A helical minibinder against DNA polymerase III subunit chi

The target, subunit chi from a Gammaproteobacteria bacterium: MTQIDFYILQAGAGQSRMDFAIRLTEKLYRDGRRVHLHAGDSAMLNALDSGLWQNRDISFIPHEIADAPLTDCPVTLGTGAFTGAEEVLVNLAENVPEFFSRMERVVEIIDTAAPDVAAGRDRYRYYRDRGYPLKNHSIPSSKPS

The starting binder, 63 residues long: GMTLAEYERKMSEYEVARDETFARYIAEVAKGLNSEEERDLKRDGQAIAMLIYRLKKEWRAQQ

Backbone model:
Amino acid sequence: MTQIDFYILQAGAGQSRMDFAIRLTEKLYRDGRRVHLHAGDSAMLNALDSGLWQNRDISFIPHEIADAPLTDCPVTLGTGAFTGAEEVLVNLAENVPEFFSRMERVVEIIDTAAPDVAAGRDRYRYYRDRGYPLKNHSIPSSKPS
Amino acid sequence: GMTLAEYERKMSEYEVARDETFARYIAEVAKGLNSEEERDLKRDGQAIAMLIYRLKKEWRAQQ
């Protein structure tokens, strides 16, 4: 059953949902994971594409815009339907995409300081009401180390 | 199969090429000209990154 991980960006987090998603994708890529990033619109898609090319913390995250898994590319981006399954879905859209349940893991990101926080709570309730396993991560962590 | 020495040598070669290509790419981006060189460096960088990804995947599959 798909695992749902919510990352809650607190007021002191110092980064947007977009920035967090790019950094998380970098980590997942380095760990050998396959990732699909679901963007809410074409403007967000283009910003993700640029951020993945120009991330100064790493050299080149290989990625393509696609609506299905690619044999030769571990990171895909899209705004619409996705055919098939992947290891990790990073959802940046307002709503839960219908294909989410084919993924092993879904990453959700809520920025508590942003006006779209209510939509994030609606997505949380959507997964909870359907019995998906949920795990919450505060950013920054409530336990320093 | 590939030996550890062969894996390490190829990985080092690819990582050097990637880092050199990335440095040139970022310098070209900084010019703000949206040049053909920028596009070529981006394409080359992705190709090298995919070689690294495949090499790691093949090595892990041998283990």

The site centers on the target's helical Trp53 and the loop that follows, including Phe60 and Pro62, and extends to Tyr29, Asp72 and Pro74. Both binder helices reach it, the second supplying the hydrogen bonds and a salt bridge. All structures and outcomes here are computed, not measured, with each substitution's effect inferred from how a predicted interface scores. Each round modifies the reference, the best design so far.

The first round changes aspartate 19 to leucine and tyrosine 53 to phenylalanine, and scores below the reference. Binder Asp19 only grazes the target's Ser59, whereas binder Tyr53 lies against target Tyr29 and Pro74. Phenylalanine keeps the ring, so the hydroxyl may matter, but the variant has no reliable predicted pose in which to check.

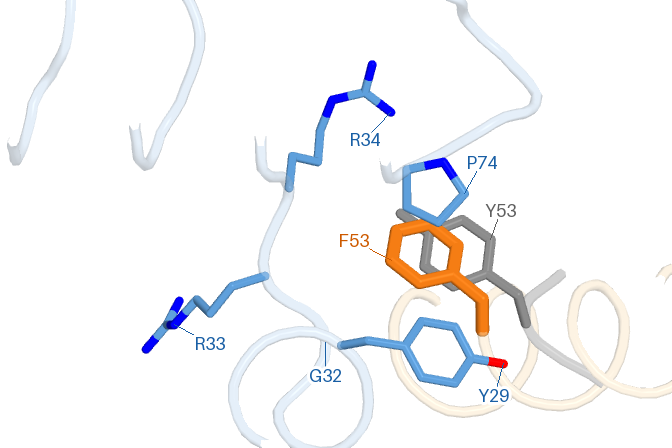
Tyrosine 53 to phenylalanine near target Tyr29, Arg34 and Pro74, with the old side chain gray, the new one orange and target residues blue. Each close-up shows one of several predicted models, with close polar atoms joined by dashes; only those that persist from model to model count as bonds in the text.

Phenylalanine 22 to methionine, with lysine 42 to tyrosine, also scores lower. In the reference, binder Phe22 covers the target's Ser59 and Phe60, and binder Lys42 rests on its Trp53. The variant cannot be placed with confidence; it gives up a rigid ring and a positive charge, either of which could count.

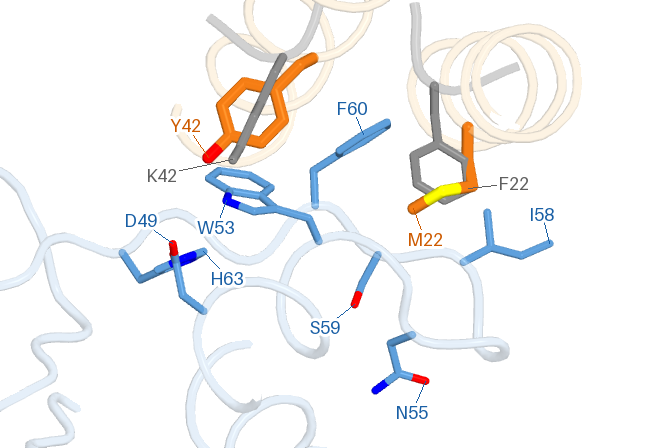
Phenylalanine 22 to methionine and lysine 42 to tyrosine, with target Asp49, Trp53, Ser59 and Phe60.

Next come valine 29 to phenylalanine and glutamine 46 to asparagine, which score far below the reference. Binder Val29 just brushes target Gln54, but Gln46 sits against the target's Trp53 and Pro62 and hydrogen bonds to Glu64 and the His63 backbone. Asparagine, one carbon shorter, may not reach those partners, though the new pose is too uncertain to tell.

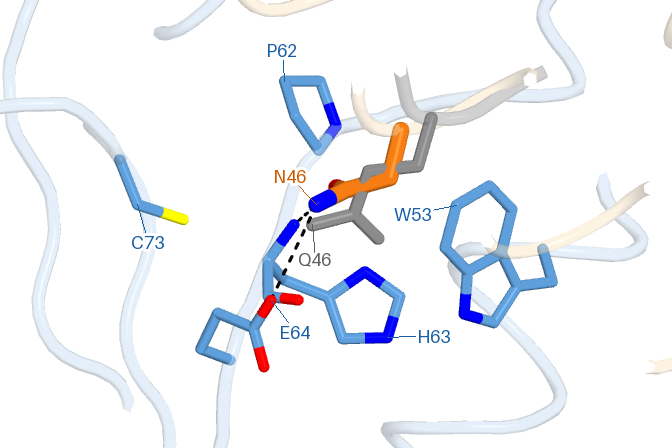
Glutamine 46 to asparagine, with target Trp53, Pro62, His63 and Glu64.

Changing methionine 50 and arginine 54 both to asparagine scores far lower too, without a dependable pose. The binder's Met50 spans target Pro62, Asp72, Cys73 and Pro74, and its Arg54 forms a salt bridge with Asp72. Short, neutral amides would be expected to replace neither the greasy contact nor the charge pair.

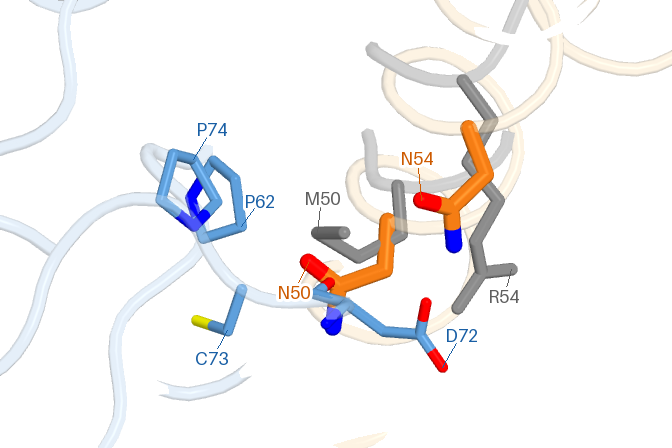
Methionine 50 and arginine 54 to asparagine, with target Pro62, Asp72, Cys73 and Pro74.

Arginine 18 to lysine, together with tyrosine 53 to glutamine, scores below the reference. Binder Arg18 leans on target Ser59, and lysine preserves its charge. Glutamine is the larger departure, removing the ring beside the target's Tyr29 and Pro74, but with no clear placement the two effects cannot be separated.

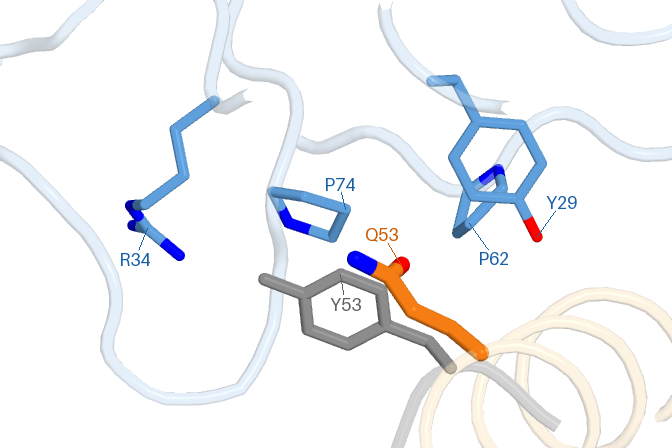
Tyrosine 53 to glutamine, with target Tyr29, Arg34, Pro62 and Pro74.

The score is again lower with lysine 42 to glutamate and glycine 45 to serine, and the pose is unresolved. Glutamate reverses the binder's charge beside target Trp53, near the acidic Asp49. Serine adds a hydroxyl where Gly45 skims the target's Phe60, plausibly a poor place for a polar group.

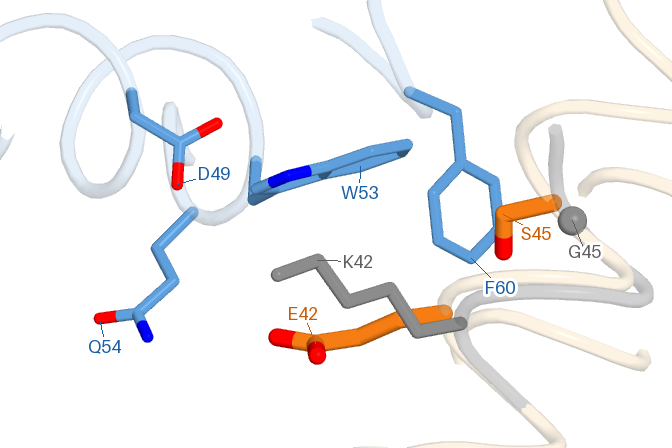
Lysine 42 to glutamate and glycine 45 to serine, laid onto the earlier design's pose, with target Asp49, Trp53, Gln54 and Phe60.

Valine 29 to arginine and arginine 54 to phenylalanine together score below the reference. A long charged chain replaces the binder's light touch on target Gln54, and phenylalanine cannot form the salt bridge to target Asp72. That loss is a reasonable suspect, although no trustworthy complex emerges.

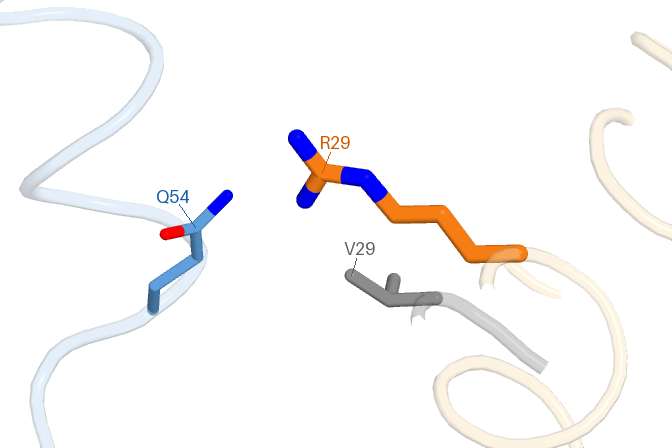
Valine 29 to arginine, with target Gln54.

With phenylalanine 22 to arginine and lysine 42 to phenylalanine, the design scores lower. The binder effectively trades a ring and a charge between its contacts with target Phe60 and Trp53. The pose is uncertain, but neither aromatic tried at 42 has come with a gain, despite the neighboring tryptophan.

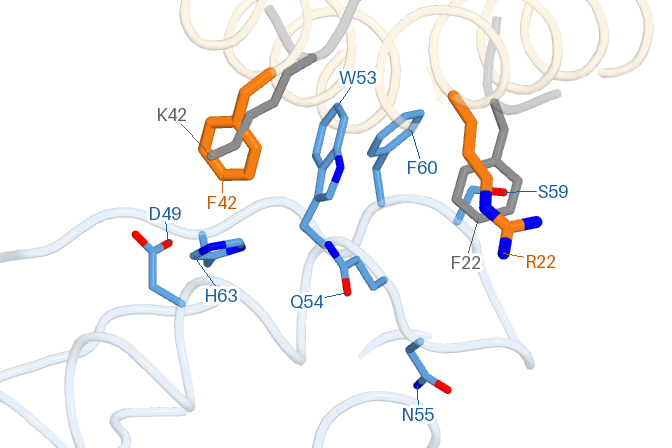
Phenylalanine 22 to arginine and lysine 42 to phenylalanine, with target Asp49, Trp53, Ser59 and Phe60.

Arginine 18 and leucine 41 each go to phenylalanine, and the result scores far below the reference. Binder Arg18 meets target Ser59, while Leu41 is at the fringe of target Phe60. The rings might crowd that loop or disturb the binder's own helices; without a credible pose, the size of the drop is unexplained.

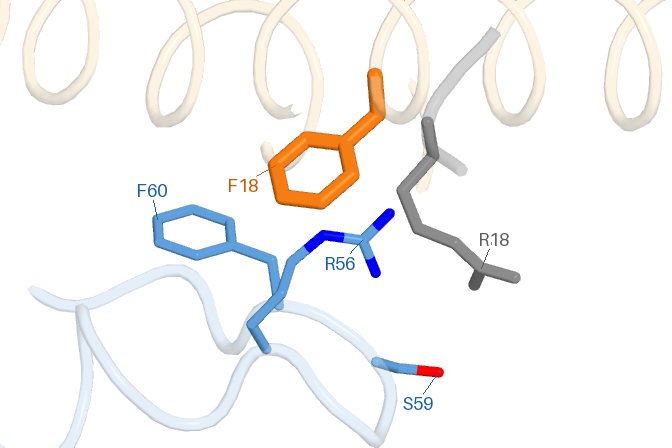
Arginine 18 to phenylalanine, with target Arg56, Ser59 and Phe60.

Lysine 42 to leucine, paired with alanine 49 to phenylalanine, likewise scores far lower and yields no firm placement. The binder's Ala49 fits against the target's Phe60 and Pro62, where a whole ring probably has no room. Leucine meanwhile removes the charge beside target Trp53.

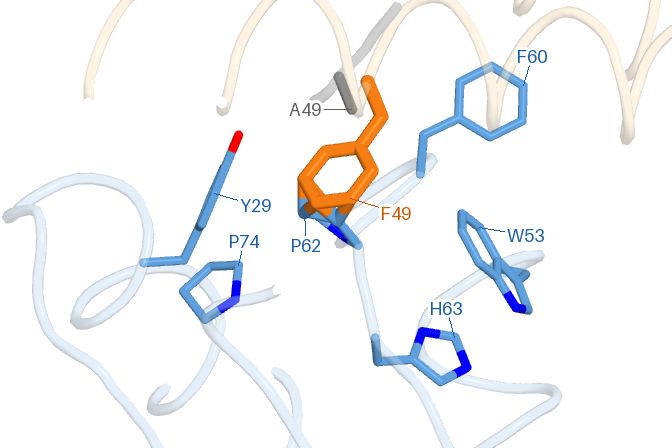
Alanine 49 to phenylalanine, with target Trp53, Phe60 and Pro62.

The round with phenylalanine 22 to asparagine and glutamine 46 to histidine scores below the reference. Asparagine offers less surface to target Phe60. Histidine can hydrogen bond, but its stiff ring may miss the geometry binder Gln46 achieves with target His63 and Glu64. The new contacts cannot be read reliably.

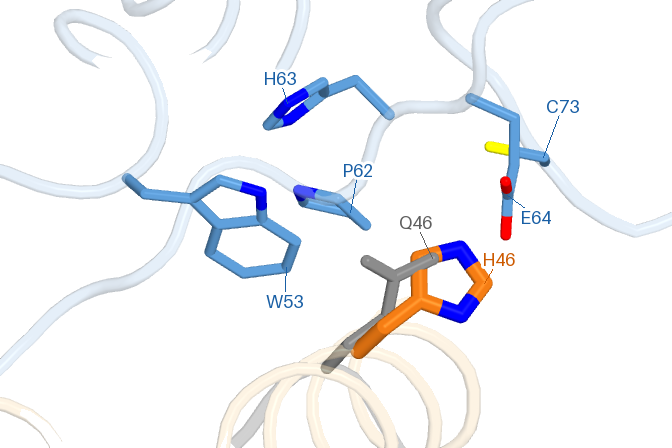
Glutamine 46 to histidine, with target Trp53, Pro62, His63 and Glu64.

Replacing threonine 21 and isoleucine 26 with aspartate scores lower. Binder Thr21 contacts target Phe60, and Ile26 contacts target Arg56. One might expect an acid to suit that arginine, but no convincing pose appears. Aspartate is a poor helix former and costly to bury, which may outweigh any attraction.

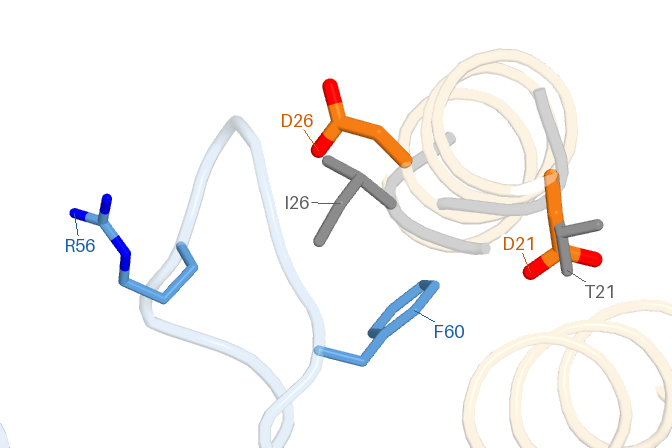
Threonine 21 and isoleucine 26 to aspartate, with target Arg56 and Phe60.

Serine 12 to alanine with lysine 56 to glutamate scores above the reference, and both are carried forward. Neither binder position holds a steady target contact before or after, though binder Arg60 gains a hydrogen bond to the backbone of target Asp31. The benefit may be indirect, through alanine's preference for helices or the altered surface charge.

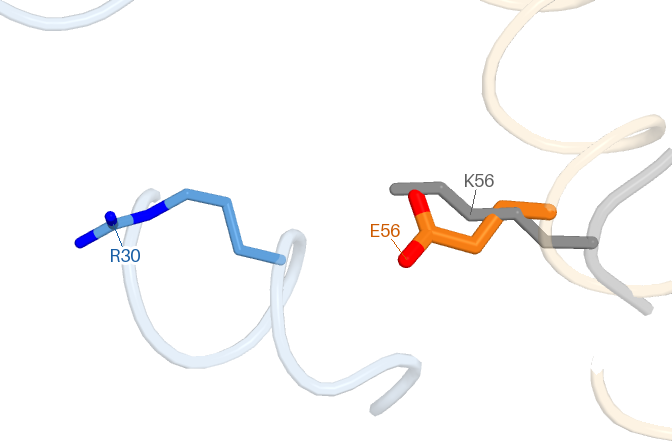
Lysine 56 to glutamate, with target Arg30.

Alanine 23 to proline and glycine 45 to alanine score far above that new reference and are kept in turn. Binder position 23 stays clear of the target. At 45, where glycine only skimmed target Phe60, alanine's methyl group meets both Trp53 and Phe60, apparently filling a small nonpolar gap.

The binder's first helix also changes its contacts: Arg18 moves from target Ser59 to Phe60, Thr21 leaves Phe60, and Phe22 exchanges Ser59 for Trp53 and Ile58. Proline can bend a helix and may contribute, so the credit belongs to the pair.

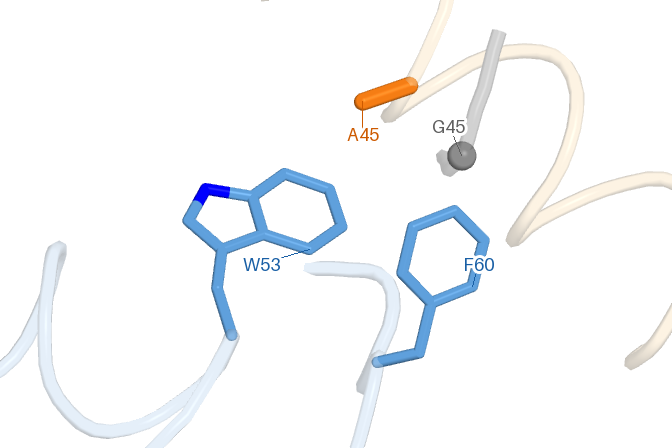
Glycine 45 to alanine, with target Trp53 and Phe60.

Phenylalanine 22 to glutamate, with asparagine 34 to aspartate, scores far below the reference. Binder Phe22 touches the target's Trp53, Gln54, Ile58 and Phe60; glutamate retains only Phe60. Position 34, in the binder's loop, has no steady target contact either way. Binder Tyr25 and Lys42 settle against target Trp53 and Met50 against Pro74, but Ala45 loses Trp53, and Arg18 and Ile48 lose Phe60. Poorer coverage of the aromatic patch may explain the fall.

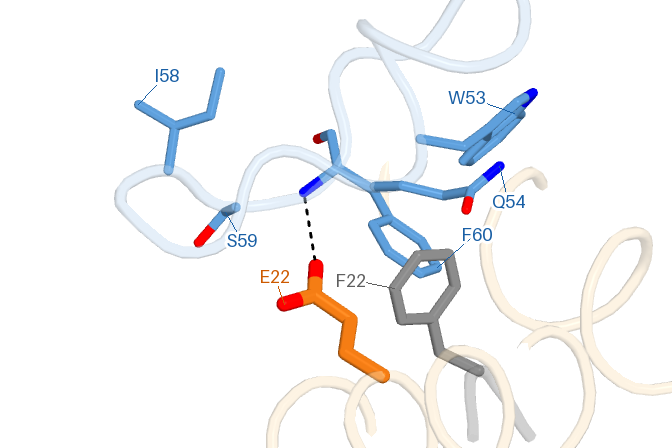
Phenylalanine 22 to glutamate, with target Trp53, Gln54, Ile58 and Phe60.

Tyrosine 25 to tryptophan and arginine 54 to tyrosine score far lower, leaving the pose in doubt. Binder Tyr25 makes only marginal contact with target Trp53 in the reference, and a larger ring may not fit. Once again, a design without the arginine that pairs with target Asp72 fares poorly.

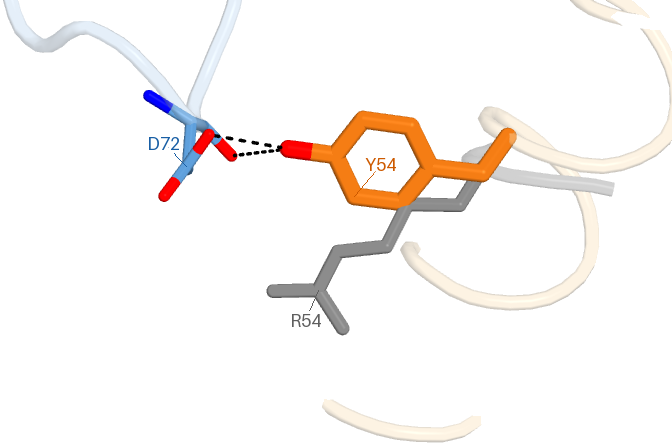
Arginine 54 to tyrosine, with target Asp72.

For alanine 49 to valine with tyrosine 53 to isoleucine, the score is far below the reference. Binder Ala49 is now enclosed by target Trp53, Phe60 and Pro62, so even valine may be too large. Isoleucine lacks the flat face that binder Tyr53 presents to target Tyr29, Pro62 and Pro74. Both explanations are inferences, since the variant's placement is unreliable.

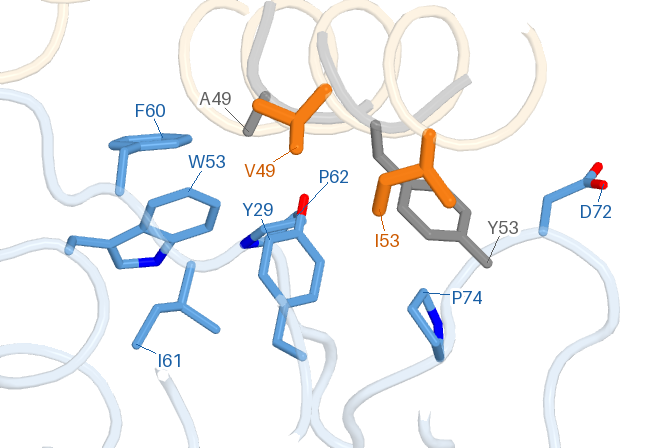
Alanine 49 to valine and tyrosine 53 to isoleucine, with target Tyr29, Trp53, Phe60, Pro62 and Pro74.

Phenylalanine 22 to glutamate returns, this time with tyrosine 25 to leucine, and the pair scores above the reference and replaces it. Binder Glu22 again touches only target Phe60, but Leu25 makes the solid contact with target Trp53 that tyrosine lacked. Binder Ile26 gains target Gln54 and Val29 gains Ser50 and Gln54, while Ala49 loses Trp53. The smaller leucine may let the first helix settle against the target's helix. Glu22's opposite outcomes suggest that the accompanying substitution matters, though neither round isolates its effect.

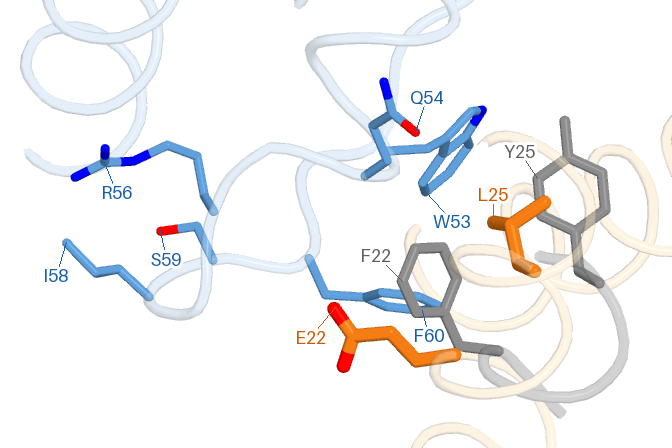
Phenylalanine 22 to glutamate and tyrosine 25 to leucine, with target Trp53, Gln54, Ile58 and Phe60.

This design, carrying Ala12, Glu22, Pro23, Leu25, Ala45 and Glu56, is the best overall and scores far above the start, with a confidently predicted interface: GMTLAEYERKMAEYEVARDETEPRLIAEVAKGLNSEEERDLKRDAQAIAMLIYRLEKEWRAQQ

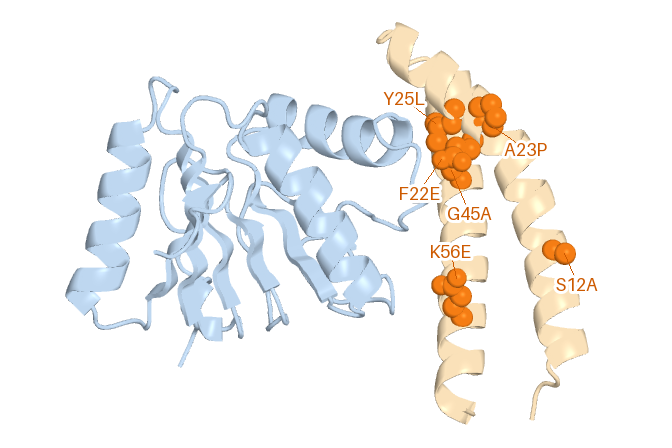
The final complex, with the target pale blue, the binder pale orange and side chains that differ from the start as orange spheres.

The predictions favor close, compact coverage of the target's Trp53, Phe60 and Pro62. That means small nonpolar side chains at binder positions 45 and 49, leucine at 25 against Trp53, and isoleucine at 48 against Phe60, which Arg18 and Glu22 also flank. Binder Ile26 and Val29 extend the contact along the target's helix, and Met50 and Tyr53 supply a flexible hydrophobic chain and an aromatic ring on the far side of Pro62.

Around this core, the models favor long polar side chains on the binder: Lys42 to pair with target Asp49 and hydrogen bond to Ser50, Gln46 to reach the His63 backbone, and Arg54 to pair with Asp72. They argue against enlarging Ala49, adding bulky rings around the aromatic patch, shortening Gln46, replacing Met50 or Tyr53, and removing either positive charge. Because every substitution was tested with a partner, these remain predicted preferences, less certain for any single position than for the combinations tried.